Student: The target is an O-methyltransferase involved in polyketide biosynthesis, from Actinomycetes.

Target sequence: MAHEFVEIDTSVPHSARMWNYWLGGKDNYAVDRAAGDDFRALFPGIDFAARAGRAFLARAVRHLVVEAGVRQFLDIGTGLPTADNTHEIAQRHAPECRIVYVDNDPLVLAHARALLTGTREGATDYIHADIRDPETILARATDTLDLDRPVALVLFGILGLVPDEDDPWSLVRRLMEALPPGSYLALFDSPDTDPALLAARRKQAATGAIPYHSRRPEQIAAYFSGLEFLEPGLVPCTRWRPDEPPVDSPADLSTLGGIGRKP

Starting minibinder sequence: QPIRYIVKDEEVYDSLHDRLIESAEKYVALGKGDREEFQAEIERLRRAGENGKRRESIHEAAEFFLERVTNPNEKEFLEFLLAL

Folding the sequences together gives this model.
Amino acid sequence: MAHEFVEIDTSVPHSARMWNYWLGGKDNYAVDRAAGDDFRALFPGIDFAARAGRAFLARAVRHLVVEAGVRQFLDIGTGLPTADNTHEIAQRHAPECRIVYVDNDPLVLAHARALLTGTREGATDYIHADIRDPETILARATDTLDLDRPVALVLFGILGLVPDEDDPWSLVRRLMEALPPGSYLALFDSPDTDPALLAARRKQAATGAIPYHSRRPEQIAAYFSGLEFLEPGLVPCTRWRPDEPPVDSPADLSTLGGIGRKP
Amino acid sequence: QPIRYIVKDEEVYDSLHDRLIESAEKYVALGKGDREEFQAEIERLRRAGENGKRRESIHEAAEFFLERVTNPNEKEFLEFLLAL
């Protein structure tokens, strides 16, 4: 029987698998661990920043469900955490929540699909697509989401994979334009304000991984154009509605997180 | 045309083997499927892993579970495993 053969390439590190490695997960390979170690040697704060980012995701999702009444999530490129996925957080607070994940790495998708037993009342689905194709993402998302009801678009550490010439601001705008008023953008990114992080990003690019483009804080804020920030706005992610008083940390210079509502 | 994936890194099989076991354990913990039948297959899969037969055991287990699950996303994962 003839087959179509597709090579799964583990010779180049992938950002989602490196993030998984820093979080202590098992869904990463030798190439990702080597790149992750090299990154850490240049930016030792990465382990704390990764944990702070996941804690922000958990608080953001909880607030969106509990405070804002959101029941639907479109989560693009957050990868595979080792603990609490978006659907687990959301469905713990409102079991009827529906979550669509989007990723373009077949290994990330395989691992994500393995973990997809959610609540009976809710739904989860995974779409193989690239953020640079918002129309495909939105079309496929309607199999699970009702785009006439509010949706939270979740973009955690993904937009730097999109170079300026592909206009990530336009991609976010196109995604948000398809969502009704009362929808939200929840976003985490690493700004260009920490020289050690920038040096680590340059070394990561030298591995053959897709470069991660660190942006100025005002460029990150521009993803929220036309939206209304929830207090406290775009801040270091440890300072976004924390459950405990935050302490100074490496994440203060290397993370920004925020939520905006579509009026 | 059936798709086959070419995987050169054996760690991929190790991680997918662990995910298959975890997935099956969650399925049983939720009261889905025949508990004794699933637990027996989980144990066979664990023993195969200990004996260095992860790749072969993944295909056999994927065939077993694919006949017994109904959720489309679970089927897609199992079909991916069969394409390895």

Tutor: Every structure and binding outcome here is computed, and none is measured.

Student: Should P2→R in the binder be considered a gain-of-binding variant?

Tutor: No, predicted binding is neutral. In this loop, proline and arginine both rest against target H3 and form a backbone hydrogen bond with target E4. Arginine also reaches target M1, to no evident benefit. The starting design remains the running best.

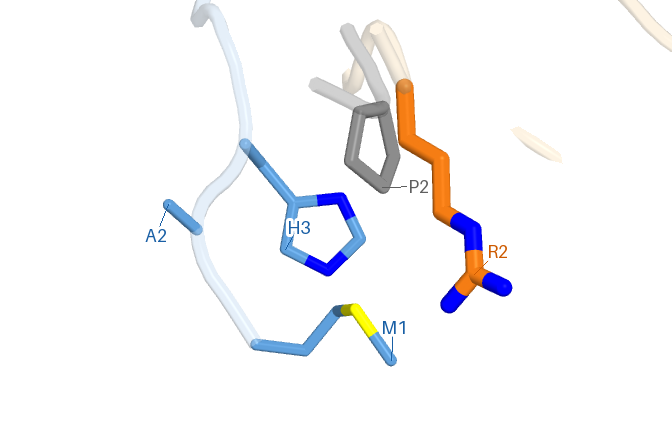
Binder P2→R near target M1, A2 and H3, with the old side chain gray, the new one orange and target residues blue. Here and below, any dashes link polar atoms that lie close in one sampled model; the discussion ignores those that don't recur across predictions.

Student: Could R19→L cost the binder some of its grip?

Tutor: No, the predicted grip tightens greatly. In helix 1, arginine forms a salt bridge with target D27 and touches H111. Leucine gives up the bridge but lies against target H111, A114 and L115, which suggests that covering this largely nonpolar patch is worth more than the charge pair. Among other shifts, binder E22 gains a salt bridge with target K26. This candidate becomes the running best.

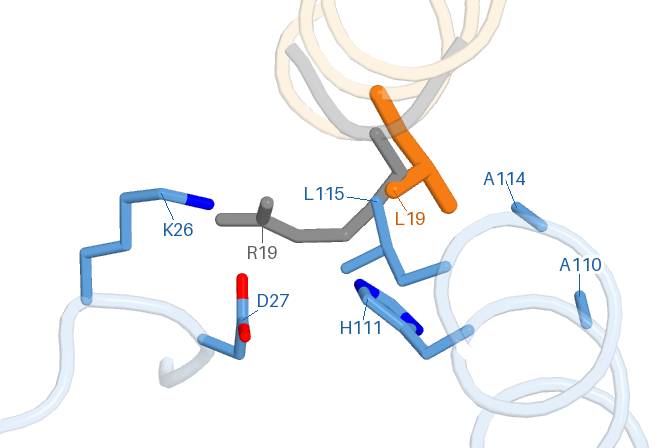
Binder R19→L with target D27, H111, A114 and L115.

Student: Does S23→M make the association less stable?

Tutor: No, the modelled association becomes more stable. One helical turn beyond binder L19, serine hydrogen-bonds to the backbone of target A114. Methionine loses that bond but still touches A114, while binder K26 takes up a bond to the same backbone. A nonpolar side chain probably suits the alanine better. M23 joins L19 in the running best.

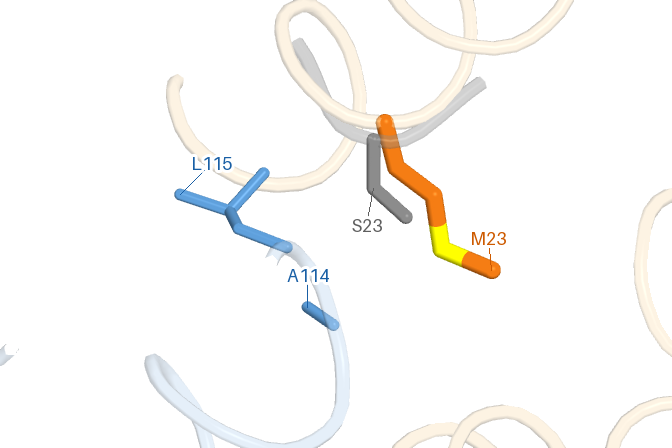
Binder S23→M beside target A114 and L115.

Student: If K26→R + F80→I goes into the binder, is the complex more or less stable?

Tutor: Much less stable, by prediction. In helix 1, arginine moves the hydrogen bond from the backbone of target A114 to that of L115. In helix 4, phenylalanine sits against target I8 and A110, whereas the shorter isoleucine finds no lasting contact. Losing the ring is a plausible cause, though neither substitution is tried alone. Both are dropped.

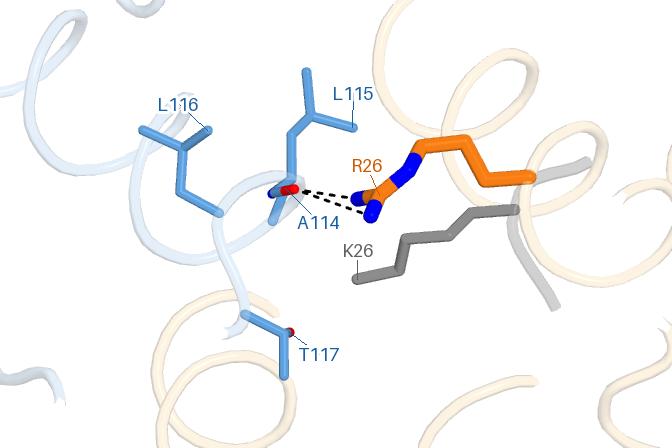
Binder K26→R with target A114, L115, L116 and T117.

Student: True or false: Q1→G + E74→L costs the binder some of its binding.

Tutor: False; it is predicted to gain binding. Binder position 1 only grazes the target's N-terminus either way. In helix 4, glutamate merely brushes target R113 and A114, while leucine settles against A114. More nonpolar cover there may help, but the credit belongs to the pair, and both enter the running best.

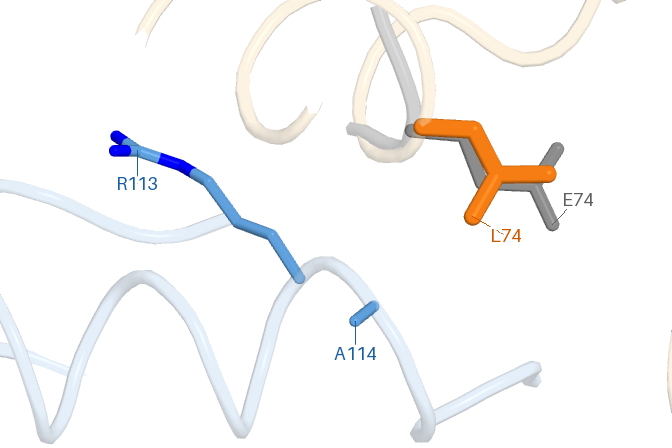
Binder E74→L beside target R113 and A114.

Student: Should G1→Q + P2→R count as a gain-of-binding variant?

Tutor: No, computed binding is about the same. Glutamine makes no persistent target contact. Arginine keeps proline's contacts, adding a touch on target M1 and a backbone hydrogen bond to target H3. Extra contacts between chain ends seem to be worth little here, and the running best stands.

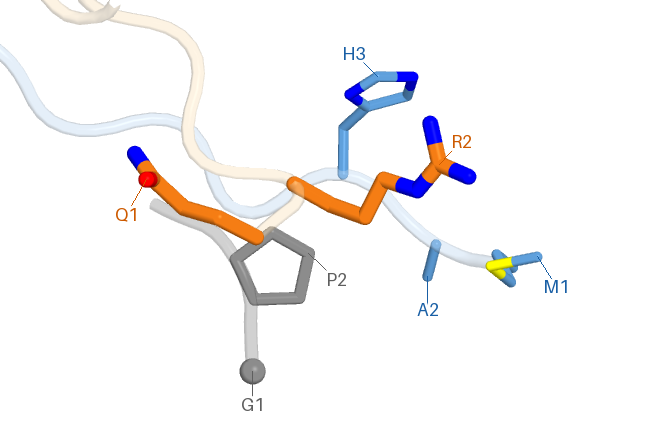
Binder G1→Q + P2→R near target M1, A2 and H3.

Student: Could Y5→H loosen the binder's grip?

Tutor: Yes, the predicted grip loosens. From the binder's strand, tyrosine spans target V6, I8 and P106, but histidine retains only I8. The smaller, more polar ring probably covers this hydrophobic surface less well. The running best keeps Y5.

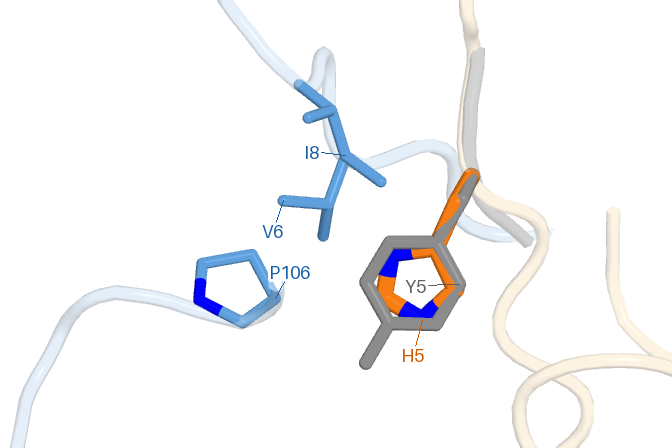
Binder Y5→H with target V6, I8 and P106.

Student: Does E11→D make the association less stable?

Tutor: No, modelled stability is about the same. Both acidic side chains lean on target Y29 from helix 1, so the shorter one apparently reaches far enough. Binder K8 gains a backbone hydrogen bond with target I8, without an overall advantage. E11 stays.

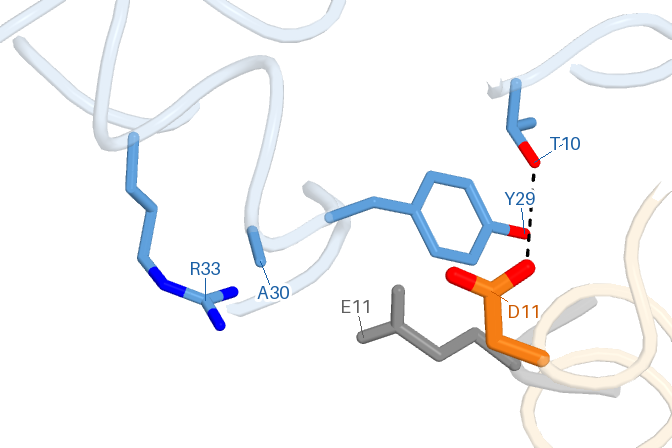
Binder E11→D near target T10, Y29, A30 and R33.

Student: With S15→W + F77→D in the binder, is the complex more or less stable?

Tutor: Far less stable, the prediction says. It yields no reliable placement of the binder, so the new contacts are unknown. In the running best, S15 of helix 1 hydrogen-bonds to target Y29, and F77 of helix 4 lies across target A110, R113 and A114. Tryptophan may be too bulky, aspartate may put a charge on a surface that suits a ring, or both. Neither is kept.

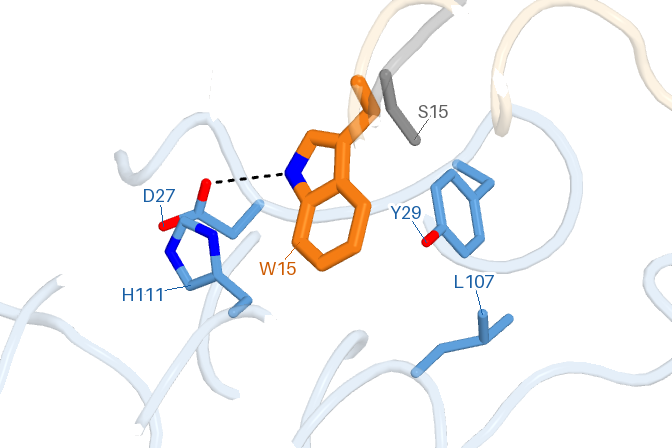
Binder S15→W with target D27, Y29, L107 and H111.

Student: True or false: I3→T + E76→K costs the binder some of its binding.

Tutor: False; predicted binding is retained. On the strand, threonine is branched like isoleucine and still meets target V6. In helix 4, lysine still touches target R113, but replaces a salt bridge with neighbouring positive charges. The contacts don't explain why that is tolerated. The running best is unchanged.

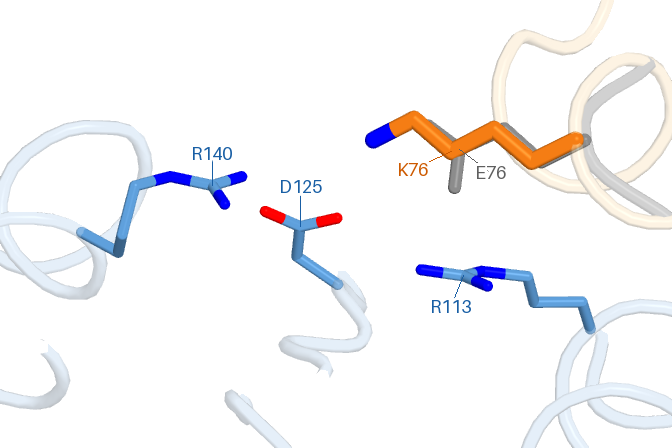
Binder E76→K near target R113, D125 and R140.

Student: Should I6→M be considered a gain-of-binding variant?

Tutor: No, it is expected to be neutral. Either residue rests on target F5 and makes backbone hydrogen bonds with target V6 and I8. Strand pairing uses the main chain, which may be why another hydrophobic side chain serves equally well. I6 stays.

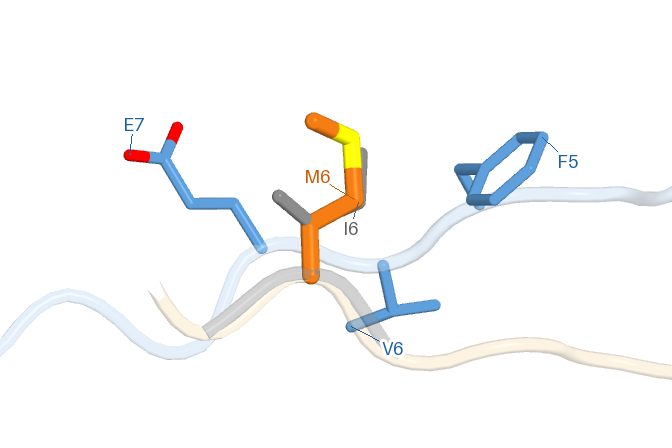
Binder I6→M alongside target F5, V6 and E7.

Student: Could I6→S + V12→Y cost the binder some of its grip?

Tutor: Yes, the computed grip loosens sharply. Serine preserves the strand pairing and still touches target F5, though it offers less nonpolar surface. In helix 1, tyrosine keeps valine's contacts with target T10 and Y29 and adds L107, while binder D9 loses its hydrogen bond to target T10. Poorer cover of F5 or crowding by tyrosine could be responsible, and this candidate cannot separate them. Both substitutions are discarded.

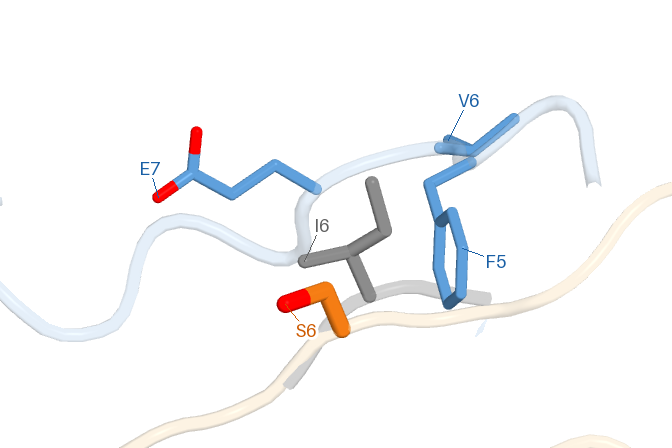
Binder I6→S alongside target F5, V6 and E7.

Student: Does P2→L make the association less stable?

Tutor: No, predicted stability hardly changes. Leucine keeps the loop's contact with target H3 and its backbone bond with target E4, as arginine does. The side chain here seems to matter little, and P2 remains.

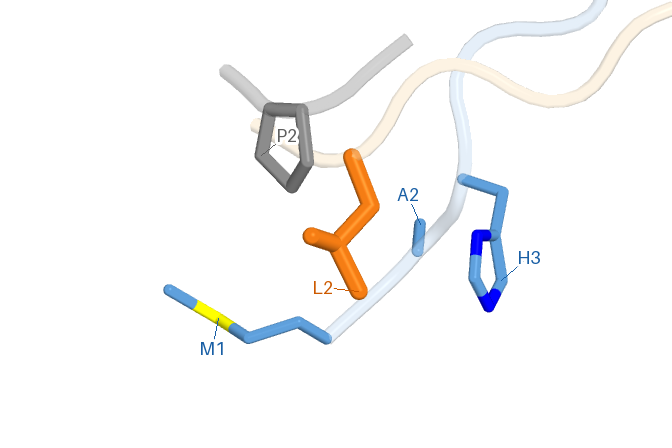
Binder P2→L near target M1, A2 and H3.

Student: If M23→K goes into the binder, is the complex more or less stable?

Tutor: Much less stable in the prediction. Lysine still touches target A114 and hydrogen-bonds to its backbone, as serine does. Elsewhere on helix 1, binder S15 loses its bond to target Y29, binder E22 its contact with target L115, and binder K26 its bond to the L115 backbone. Since serine and lysine both trail methionine, nonpolar character appears to matter more here than a hydrogen bond. M23 stays.

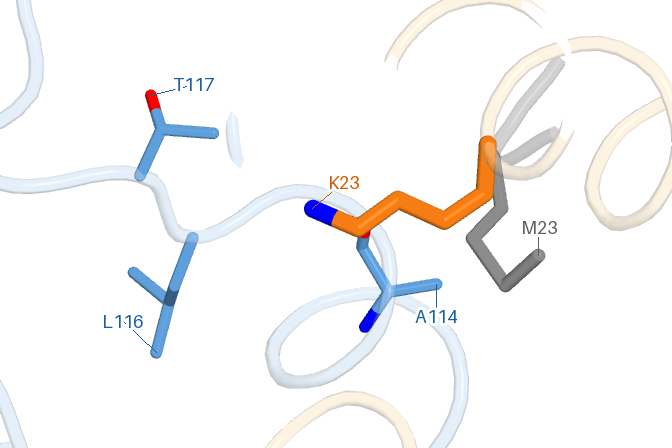
Binder M23→K with target A114, L116 and T117.

Student: Which design is best overall?

Tutor: The one carrying Q1→G + R19→L + S23→M + E74→L. It is predicted to bind far better than the start, with a confidently modelled interface.

Its sequence: GPIRYIVKDEEVYDSLHDLLIEMAEKYVALGKGDREEFQAEIERLRRAGENGKRRESIHEAAEFFLERVTNPNLKEFLEFLLAL

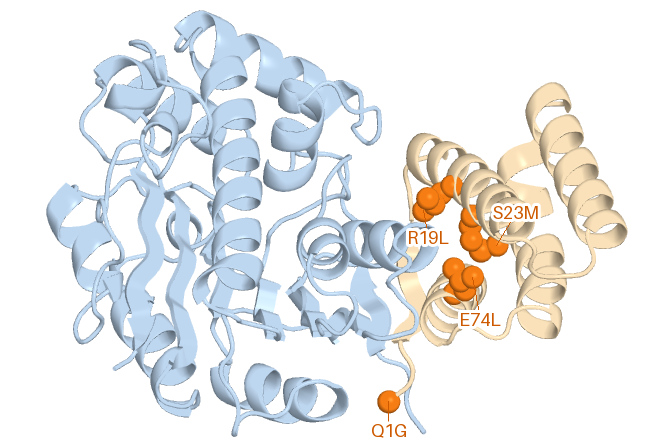
The whole final complex, with the target pale blue, the binder pale orange and side chains that differ from the start as orange spheres.

Student: What does this target want from a binder?

Tutor: The predictions favor a binder strand paired with the backbone of target E4, V6 and I8. On that strand, they favor tyrosine over histidine at position 5, covering target V6, I8 and P106, and accept isoleucine or methionine at position 6 against target F5.

They also favor nonpolar cover over the target helix from A110 to L115. Binder L19 and M23 have the clearest support, from single substitutions. The case for binder L74, the aromatic F77 and F80, and the compact V12 and S15 near target Y29 rests on contacts and paired substitutions, so it is less certain.

Binder positions 2, 3, 11 and 76 tolerate the changes tried, without predicted gain. The predictions argue against charged or small polar side chains at binder positions 19 and 23 and, more tentatively, against removing the rings of helix 4 or adding bulk beside target Y29.